The target is a DUF4878 domain-containing protein from Bacteroidaceae.

Target sequence: MKKLTMMLIAACGILLAACSSNTPTNTVEKAFDAMIKGDYETYVRSFYVEDKSEPEKVENDIQDLVKMIQRNAENHPEENIKSYEILKEESSKTGKWVRVGYKLIYQNGKETTSDFYLTKDEDGSWKIQMFGTDKLMEE

Starting minibinder sequence: MRREEFLRELRARLADPDDRSSIDVVRYLEKVIRQAPDDPALLRKLLDDIVRKVLPLIGPAFAAKLRELMQ

Predicted structure:
């Protein structure tokens, strides 16, 4: 009885921790995991959409970008992402923006480092601002 | 360098007619750059941001060529 009860509590605790994954870093990890497995639509939908007033245009823009990424990945397979490493997560002064630093390792062995800047969307999820800069960290 | 001159250089140096994906990437970048103010300081800042943000989309070889254009 005690052992079964403690096992059930531990299992529930593990499940609850897994459900607590709405973080800026988790958005970036899911985006790169999607890129690695060729799910480019999931990658593109990780980005912040500033103007949602024309939803058909938004969907067309998403599909156009997915097509571009797909074609590039097919034509340059040696430069597809092989793996990544998250380096840091930093909040801006107000917490409105979060900078997530990362390293990419490509199939040809090259490595690069860069940052994404993320903010919360209207549904509470963290989204990547495509052209975010260090100035956002002053907010 | 003003925006139209930068767009001409982008097409001339990075759009390769024998590499269809380069044409698609250049078209995407043109859409982004046309949204920026036509101010040389802001365009340089945008170019720095573009290299940092498109790197996962296009890989390091295209990004290196884009960096060279900024010089």
């Amino acid at each position: 009885m005690k052992k079964l009860t403690m096992m059930l509590i531990a299992a529930c605790g593990i499940l609850l921790a897994a459900c607590s994954s709405n973080t800026p870093t988790n958005t970036v990890e899911k985006a790169f995991d999607a890129m690695i497995k060729g799910d480019y639509e999931t990658y593109v939908r990780s980005f912040y959409v500033e103007d949602k007033s024309e939803p058909e245009k938004v969907e067309n823009d998403i599909q156009d970008l997915v097509k571009m990424i797909q074609r590039n990945a097919e034509n340059h397979p040696e430069e597809n992402i092989k793996s990544y490493e998250i380096l840091k997560e930093e909040s801006s002064k107000t917490g409105k923006w979060v900078r997530v630093g990362y390293k990419l390792i490509y199939q040809n062995g090259k490595e690069t480092t860069s940052d994404f800047y993320l903010t919360k969307d209207e549904d509470g999820s963290w989204k990547i601002q495509m052209f975010g800069t260090d100035k956002l960290m002053e907010e | 360098m003003r925006r139209e001159e930068f767009l001409r250089e982008l097409r001339a140096r990075l759009a390769d007619p024998d590499d269809r994906s380069s044409i698609d990437v250049v078209r995407y970048l043109e859409k982004v750059i046309r949204q920026a103010p036509d101010d040389p300081a802001l365009l340089r800042k945008l170019l720095d941001d573009i290299v940092r943000k498109v790197l996962p989309l296009i890989g390091p070889a295209f990004a290196a060529k884009l960096r060279e254009l900024m010089q």

All structures and outcomes here are computed predictions, and none has been tested experimentally.

R20W is predicted to bind far worse than the starting design, which remains the current lead. In binder helix 2, R20 rests against target R71 despite their shared positive charge. Tryptophan removes that repulsion, yet the variant cannot be placed reliably on the target. Its bulky ring may fit poorly here.

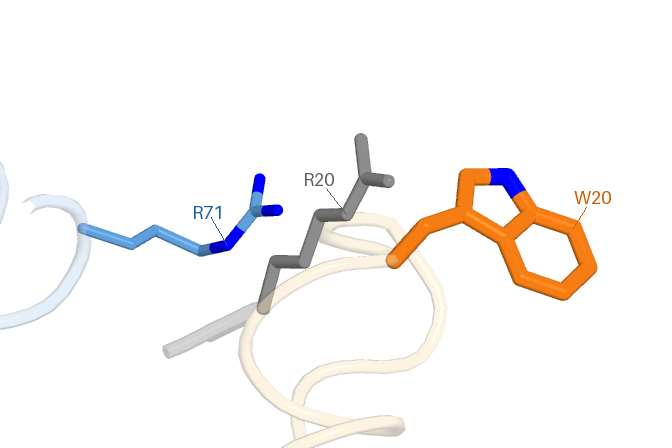
R20W overlaid on the earlier design's pose, with the old side chain in gray, the new one in orange and target R71 in blue. Here and below, any dashes link polar atoms that lie close in one sampled model; the text goes by what most predictions agree on, which may be fewer bonds.

D19S is computed to be strongly unfavorable. Binder D19 lies in the loop before helix 2 and hydrogen bonds to target H76. With serine, no dependable binding arrangement emerges, which suggests that a shorter, neutral side chain cannot stand in for the carboxylate.

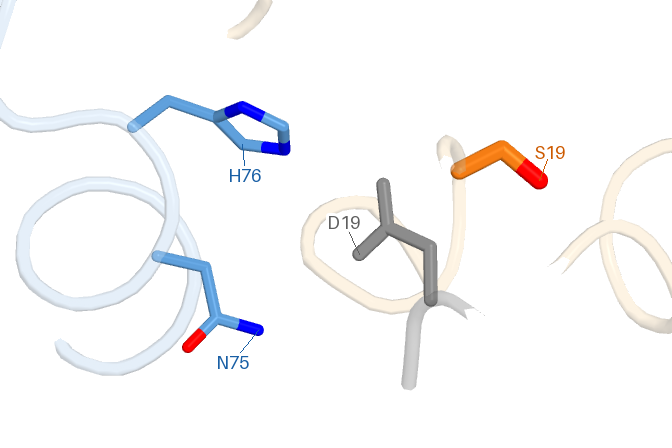
D19S overlaid on the earlier design's pose, beside target N75 and H76.

For Y28I+R52T, the predicted effect is strongly negative. In the current lead, Y28 of helix 2 lies against target L65 and M68, while R52 of helix 3 forms a salt bridge with target D115 and a backbone hydrogen bond to target S114. The edits remove an aromatic ring and a charge together, and the binder's placement becomes uncertain. Either loss could be responsible.

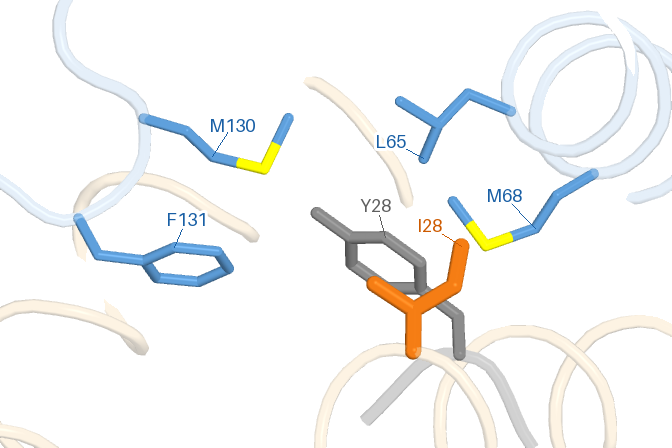
Y28I with target L65, M68, M130 and F131.

S21Y+V25W is predicted to diminish binding. On binder helix 2, S21 fits against target R71, N72 and N75 and hydrogen bonds to H76, while binder V25 touches target M68. The variant has no well-defined position on the target. Large aromatics may crowd these closely apposed helices, though their separate effects are unknown.

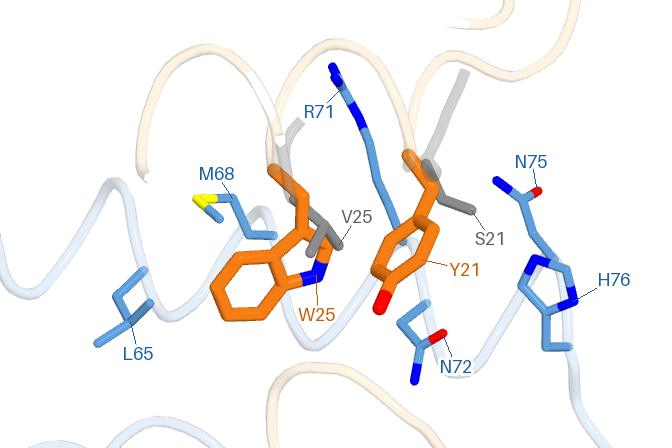
S21Y+V25W with target L65, M68, R71, N72, N75 and H76.

L57S is predicted to bind better and becomes the current lead. Leucine at this helix 3 position contacts target Y43 and I69 and makes a backbone hydrogen bond to N72. Serine keeps the I69 and N72 interactions but no longer rests on Y43. Binder K53 also loses its hydrogen bond to the target D115 backbone, and binder P60 leaves target K110. These losses do not explain the gain, although a smaller side chain may relieve crowding.

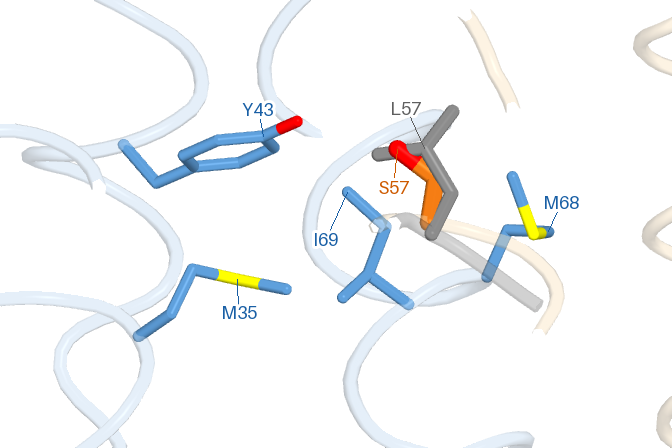
L57S with target M35, Y43, M68 and I69.

P56A+A61S is predicted to boost binding greatly, and both edits join L57S in the current lead. In helix 3, P56 contacts target F32 and L104, whereas alanine contacts target F116. In helix 4, S61 retains the backbone hydrogen bond to target E79 and adds one through its hydroxyl.

Elsewhere, binder D49 gains contact with target F131 and a hydrogen bond to the G132 backbone, and binder K45 reaches target D134. Some interactions lapse, including the backbone hydrogen bond from binder R52 to target S114. Removing proline may let helix 3 settle better, and the hydroxyl may secure helix 4, but neither edit can be credited alone.

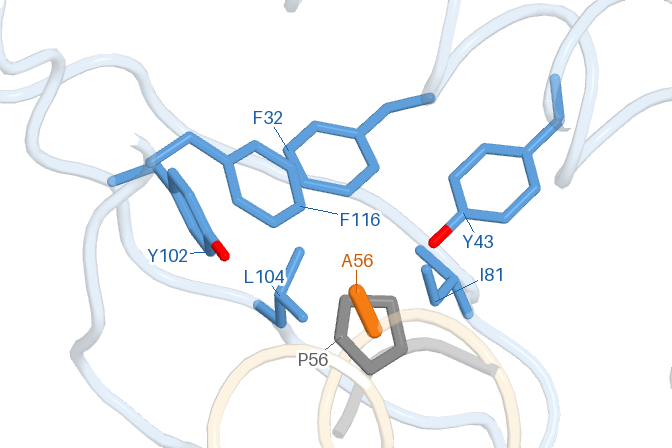
P56A with target F32, Y43, I81, Y102, L104 and F116.

G59I is computed to be highly unfavorable. G59, in the loop between binder helices 3 and 4, only grazes target E79 and Y106. Isoleucine instead meets target N72, and the binder shifts. Its K31 gains a salt bridge with target D64, but its R20 approaches the like-charged target R71, and its R52 loses hold of target F116 and the D115 backbone. The turn may need glycine's small size or backbone freedom.

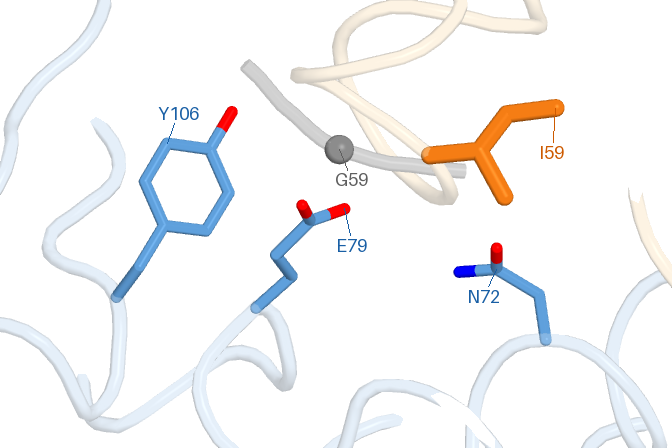
G59I with target N72, E79 and Y106.

With S57I, the binder is predicted to bind much worse. In the current lead, S57 hydrogen bonds to target Y43 and sits against Y43 and I69. Isoleucine gives up that bond and reaches target F32, M35 and Y43. The binder moves, and its D49 loses its hydrogen bonds to target T133. Together with L57S, this suggests that a small polar residue suits the site better than a large aliphatic one, despite the hydrophobic surroundings.

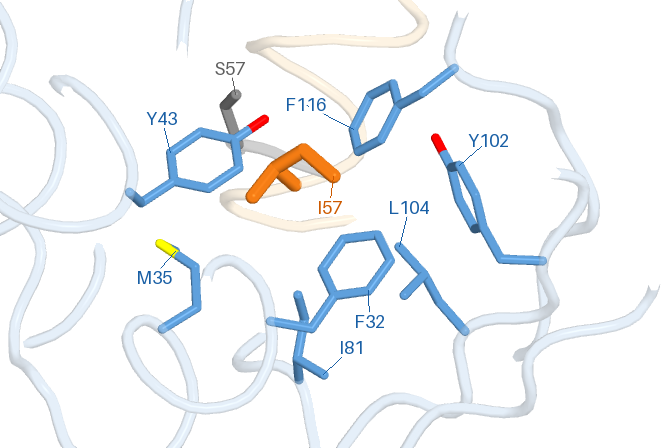
S57I with target F32, M35, Y43 and neighboring residues.

Y28Q is predicted to diminish binding sharply. The binder's tyrosine covers target L65 and M68, and with glutamine no convincing complex is modelled. A flexible polar amide is probably a poor substitute for a broad ring on this nonpolar patch. Loss of the ring could also account for the Y28I+R52T result.

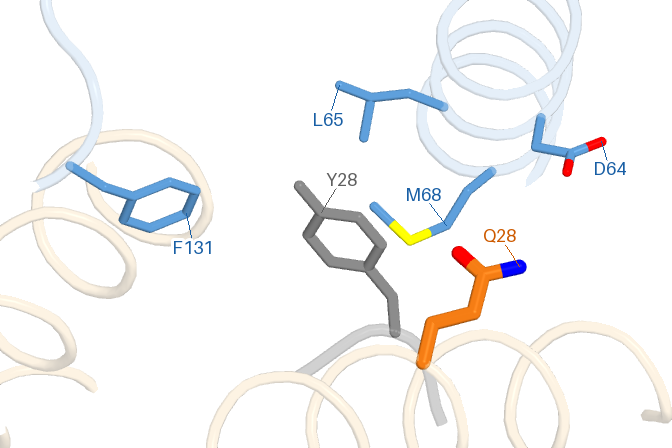
Y28Q overlaid on the earlier design's pose, with target D64, L65, M68 and F131.

The predicted effect of S21E is strongly negative. Binder S21 nestles against target N72 and N75 and hydrogen bonds to H76, while glutamate leaves the binding mode unresolved. As with the tyrosine in S21Y+V25W, the side chain may simply be too large, even with the positive target R71 nearby.

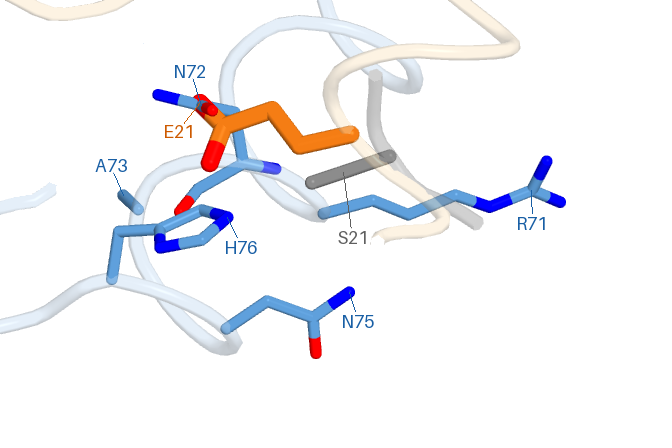
S21E overlaid on the earlier design's pose, with target R71, N72, A73, N75 and H76.

L46A+A56L is predicted to bind far worse. Both edits lie in helix 3. Position 46 still touches target F131 as alanine, while position 56 trades its contact with target F116 for a backbone hydrogen bond to target Y106. Binder D49 and R52 lose their hydrogen bonds to the target backbone at T133 and D115, respectively. Leucine may be too large at 56, or alanine may support the helix less well at 46.

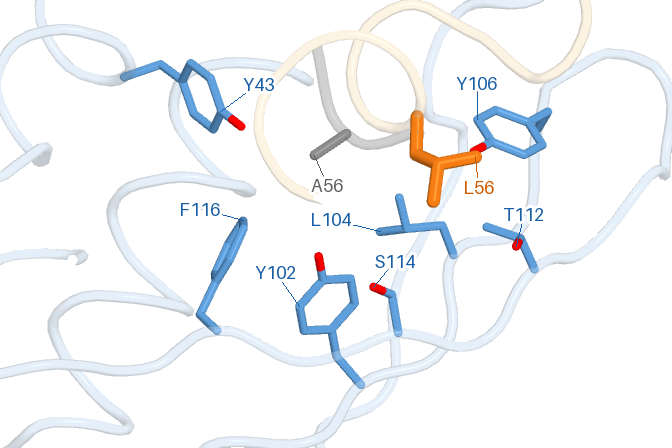
A56L with target Y43, Y102, L104, Y106, T112, S114 and F116.

K45R+G59Y is computed to be very unfavorable. In helix 3, K45 contacts target D134, whereas arginine only brushes target G132. Tyrosine in the binder's loop lies against target N72 and H76 and hydrogen bonds to the latter. The binder is displaced, however, with its D49 no longer resting on target T133, nor its R52 on target F116. The resemblance to G59I points to bulk at 59, though K45R may contribute.

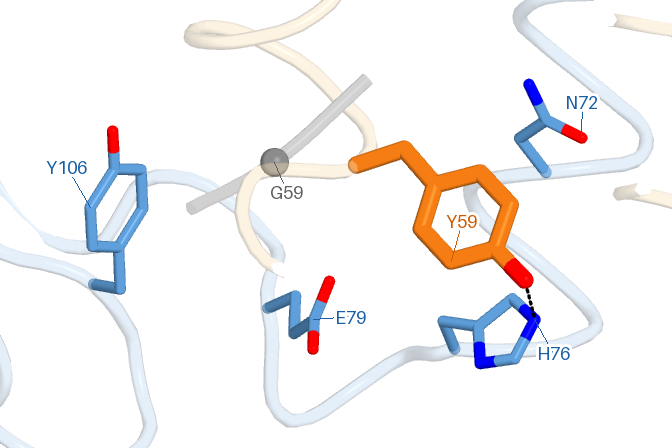
G59Y with target N72, H76, E79 and Y106.

V25T+R52P has a large negative predicted effect. Threonine keeps binder position 25 against target M68 but brings a hydroxyl to a nonpolar contact. Binder R52 forms a salt bridge with target D115, hydrogen bonds to its backbone and lies along F116 and Y117, whereas proline merely skims target Y102 and S114. Binder K53 and A56 also lose target F47 and F116, respectively. The larger contact changes surround the proline, but that does not establish which edit is costly.

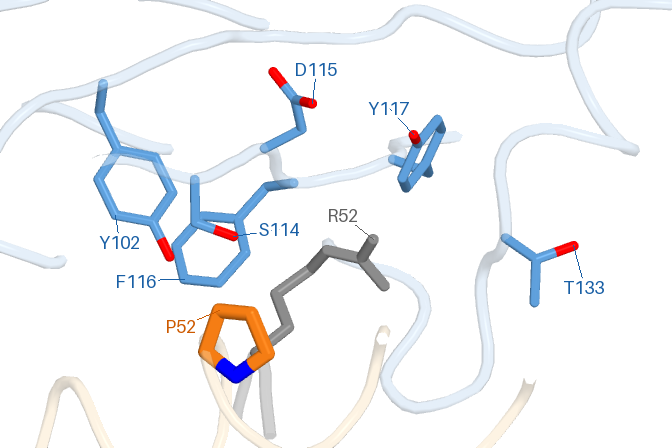
R52P with target Y102, S114, D115, F116, Y117 and T133.

K53F is predicted to boost binding and is carried into the current lead. Lysine at this helix 3 position lies among target F47, M130 and F131, a nonpolar setting for a charged group. Phenylalanine keeps those contacts and extends to target L65 and M68, while binder I58 also gains M68. The ring probably fills this patch more fully and avoids the cost of burying a charge.

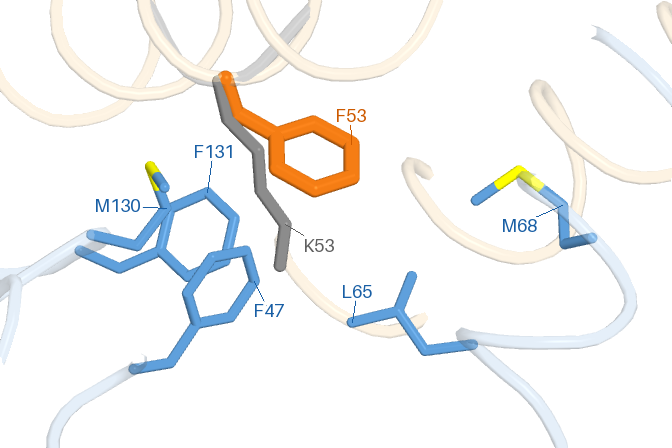
K53F with target F47, L65, M68, M130 and F131.

A56V leaves predicted binding about the same, so the current lead keeps alanine. Valine retains target F116 and adds target F32, Y43 and Y102, while binder R52 loses contact with target Y117. This aromatic pocket seems to have room for a slightly larger residue, but the extra contacts bring no clear benefit.

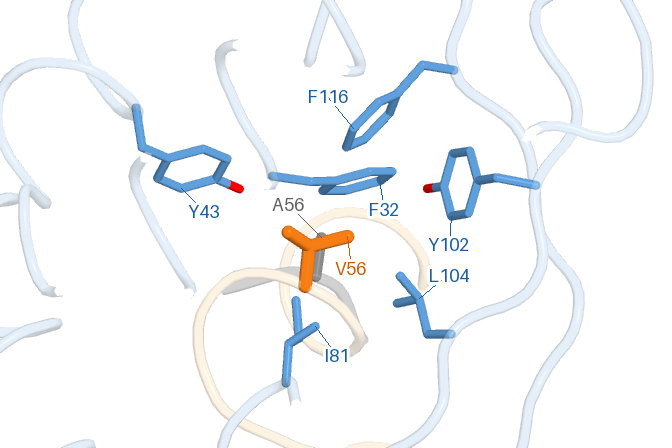
A56V with target F32, Y43, I81, Y102, L104 and F116.

R20E is computed to be roughly neutral and is not kept. Binder R20 has no persistent target contact in the current lead, while glutamate forms a salt bridge with target R71. A charge pair at the rim of an interface may gain little over contact with water. Given R20W, the position appears to accept either charge more readily than a large aromatic, although the two edits are made on different leads.

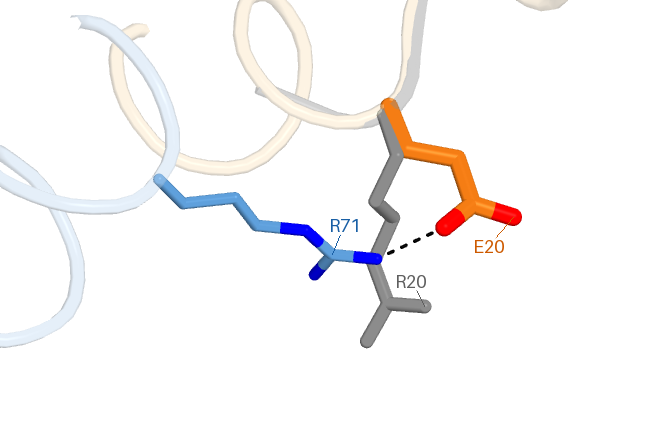
R20E with target R71.

R52P alone makes little predicted difference, and arginine stays. Proline gives up the salt bridge with target D115 and the contact with Y117, resting on target F116 instead. Binder K45 gains a salt bridge with target D134, while binder F53 loses target L65. The contrast with V25T+R52P may implicate V25T, but F53 is now present and could make arginine easier to spare.

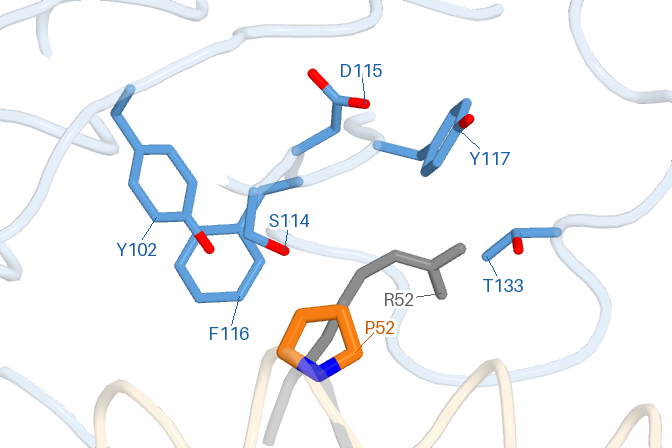
R52P beside target Y102, S114, D115, F116, Y117 and T133.

The best design overall is K53F+P56A+L57S+A61S. It is predicted to bind far better than the start, with a confidently modelled interface.

Final sequence: MRREEFLRELRARLADPDDRSSIDVVRYLEKVIRQAPDDPALLRKLLDDIVRFVLASIGPSFAAKLRELMQ

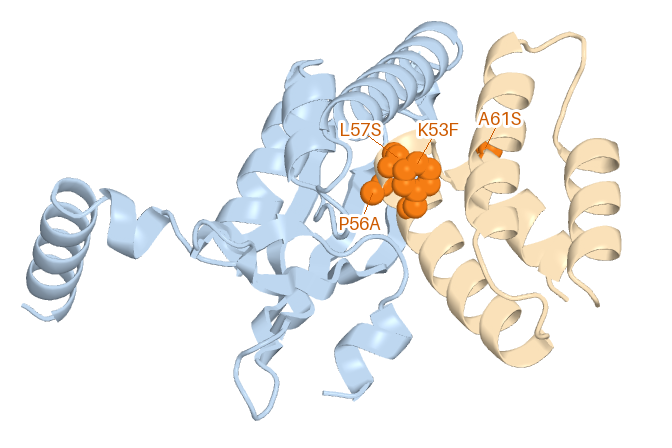
The whole final complex, with the target in pale blue, the binder in pale orange and the side chains of K53F+P56A+L57S+A61S as orange spheres.

The predictions favor a binder that covers the target's hydrophobic patch of F47, L65, M68, M130 and F131. Aromatic rings at binder positions 28 and 53 do this, flanked by the nonpolar V25, V32, L46, I50 and I58. Small side chains are favored where the fit appears tight: serine at binder 21 beside target H76, alanine or valine at binder 56 against target F116, serine at binder 57 beside target Y43, and glycine in the binder's turn at 59.

Around this center, the modelled hydrogen bonds pair binder D19 with target H76, binder D49 with target G132 and T133, and binder S61 with target E79 and K110. Salt bridges from binder positions 20 and 52 appear optional in the best design. The predictions argue against giving up the binder's D19 or Y28, placing tryptophan at 20, or adding bulk at 21, 57 or 59, even where a larger side chain makes new contacts.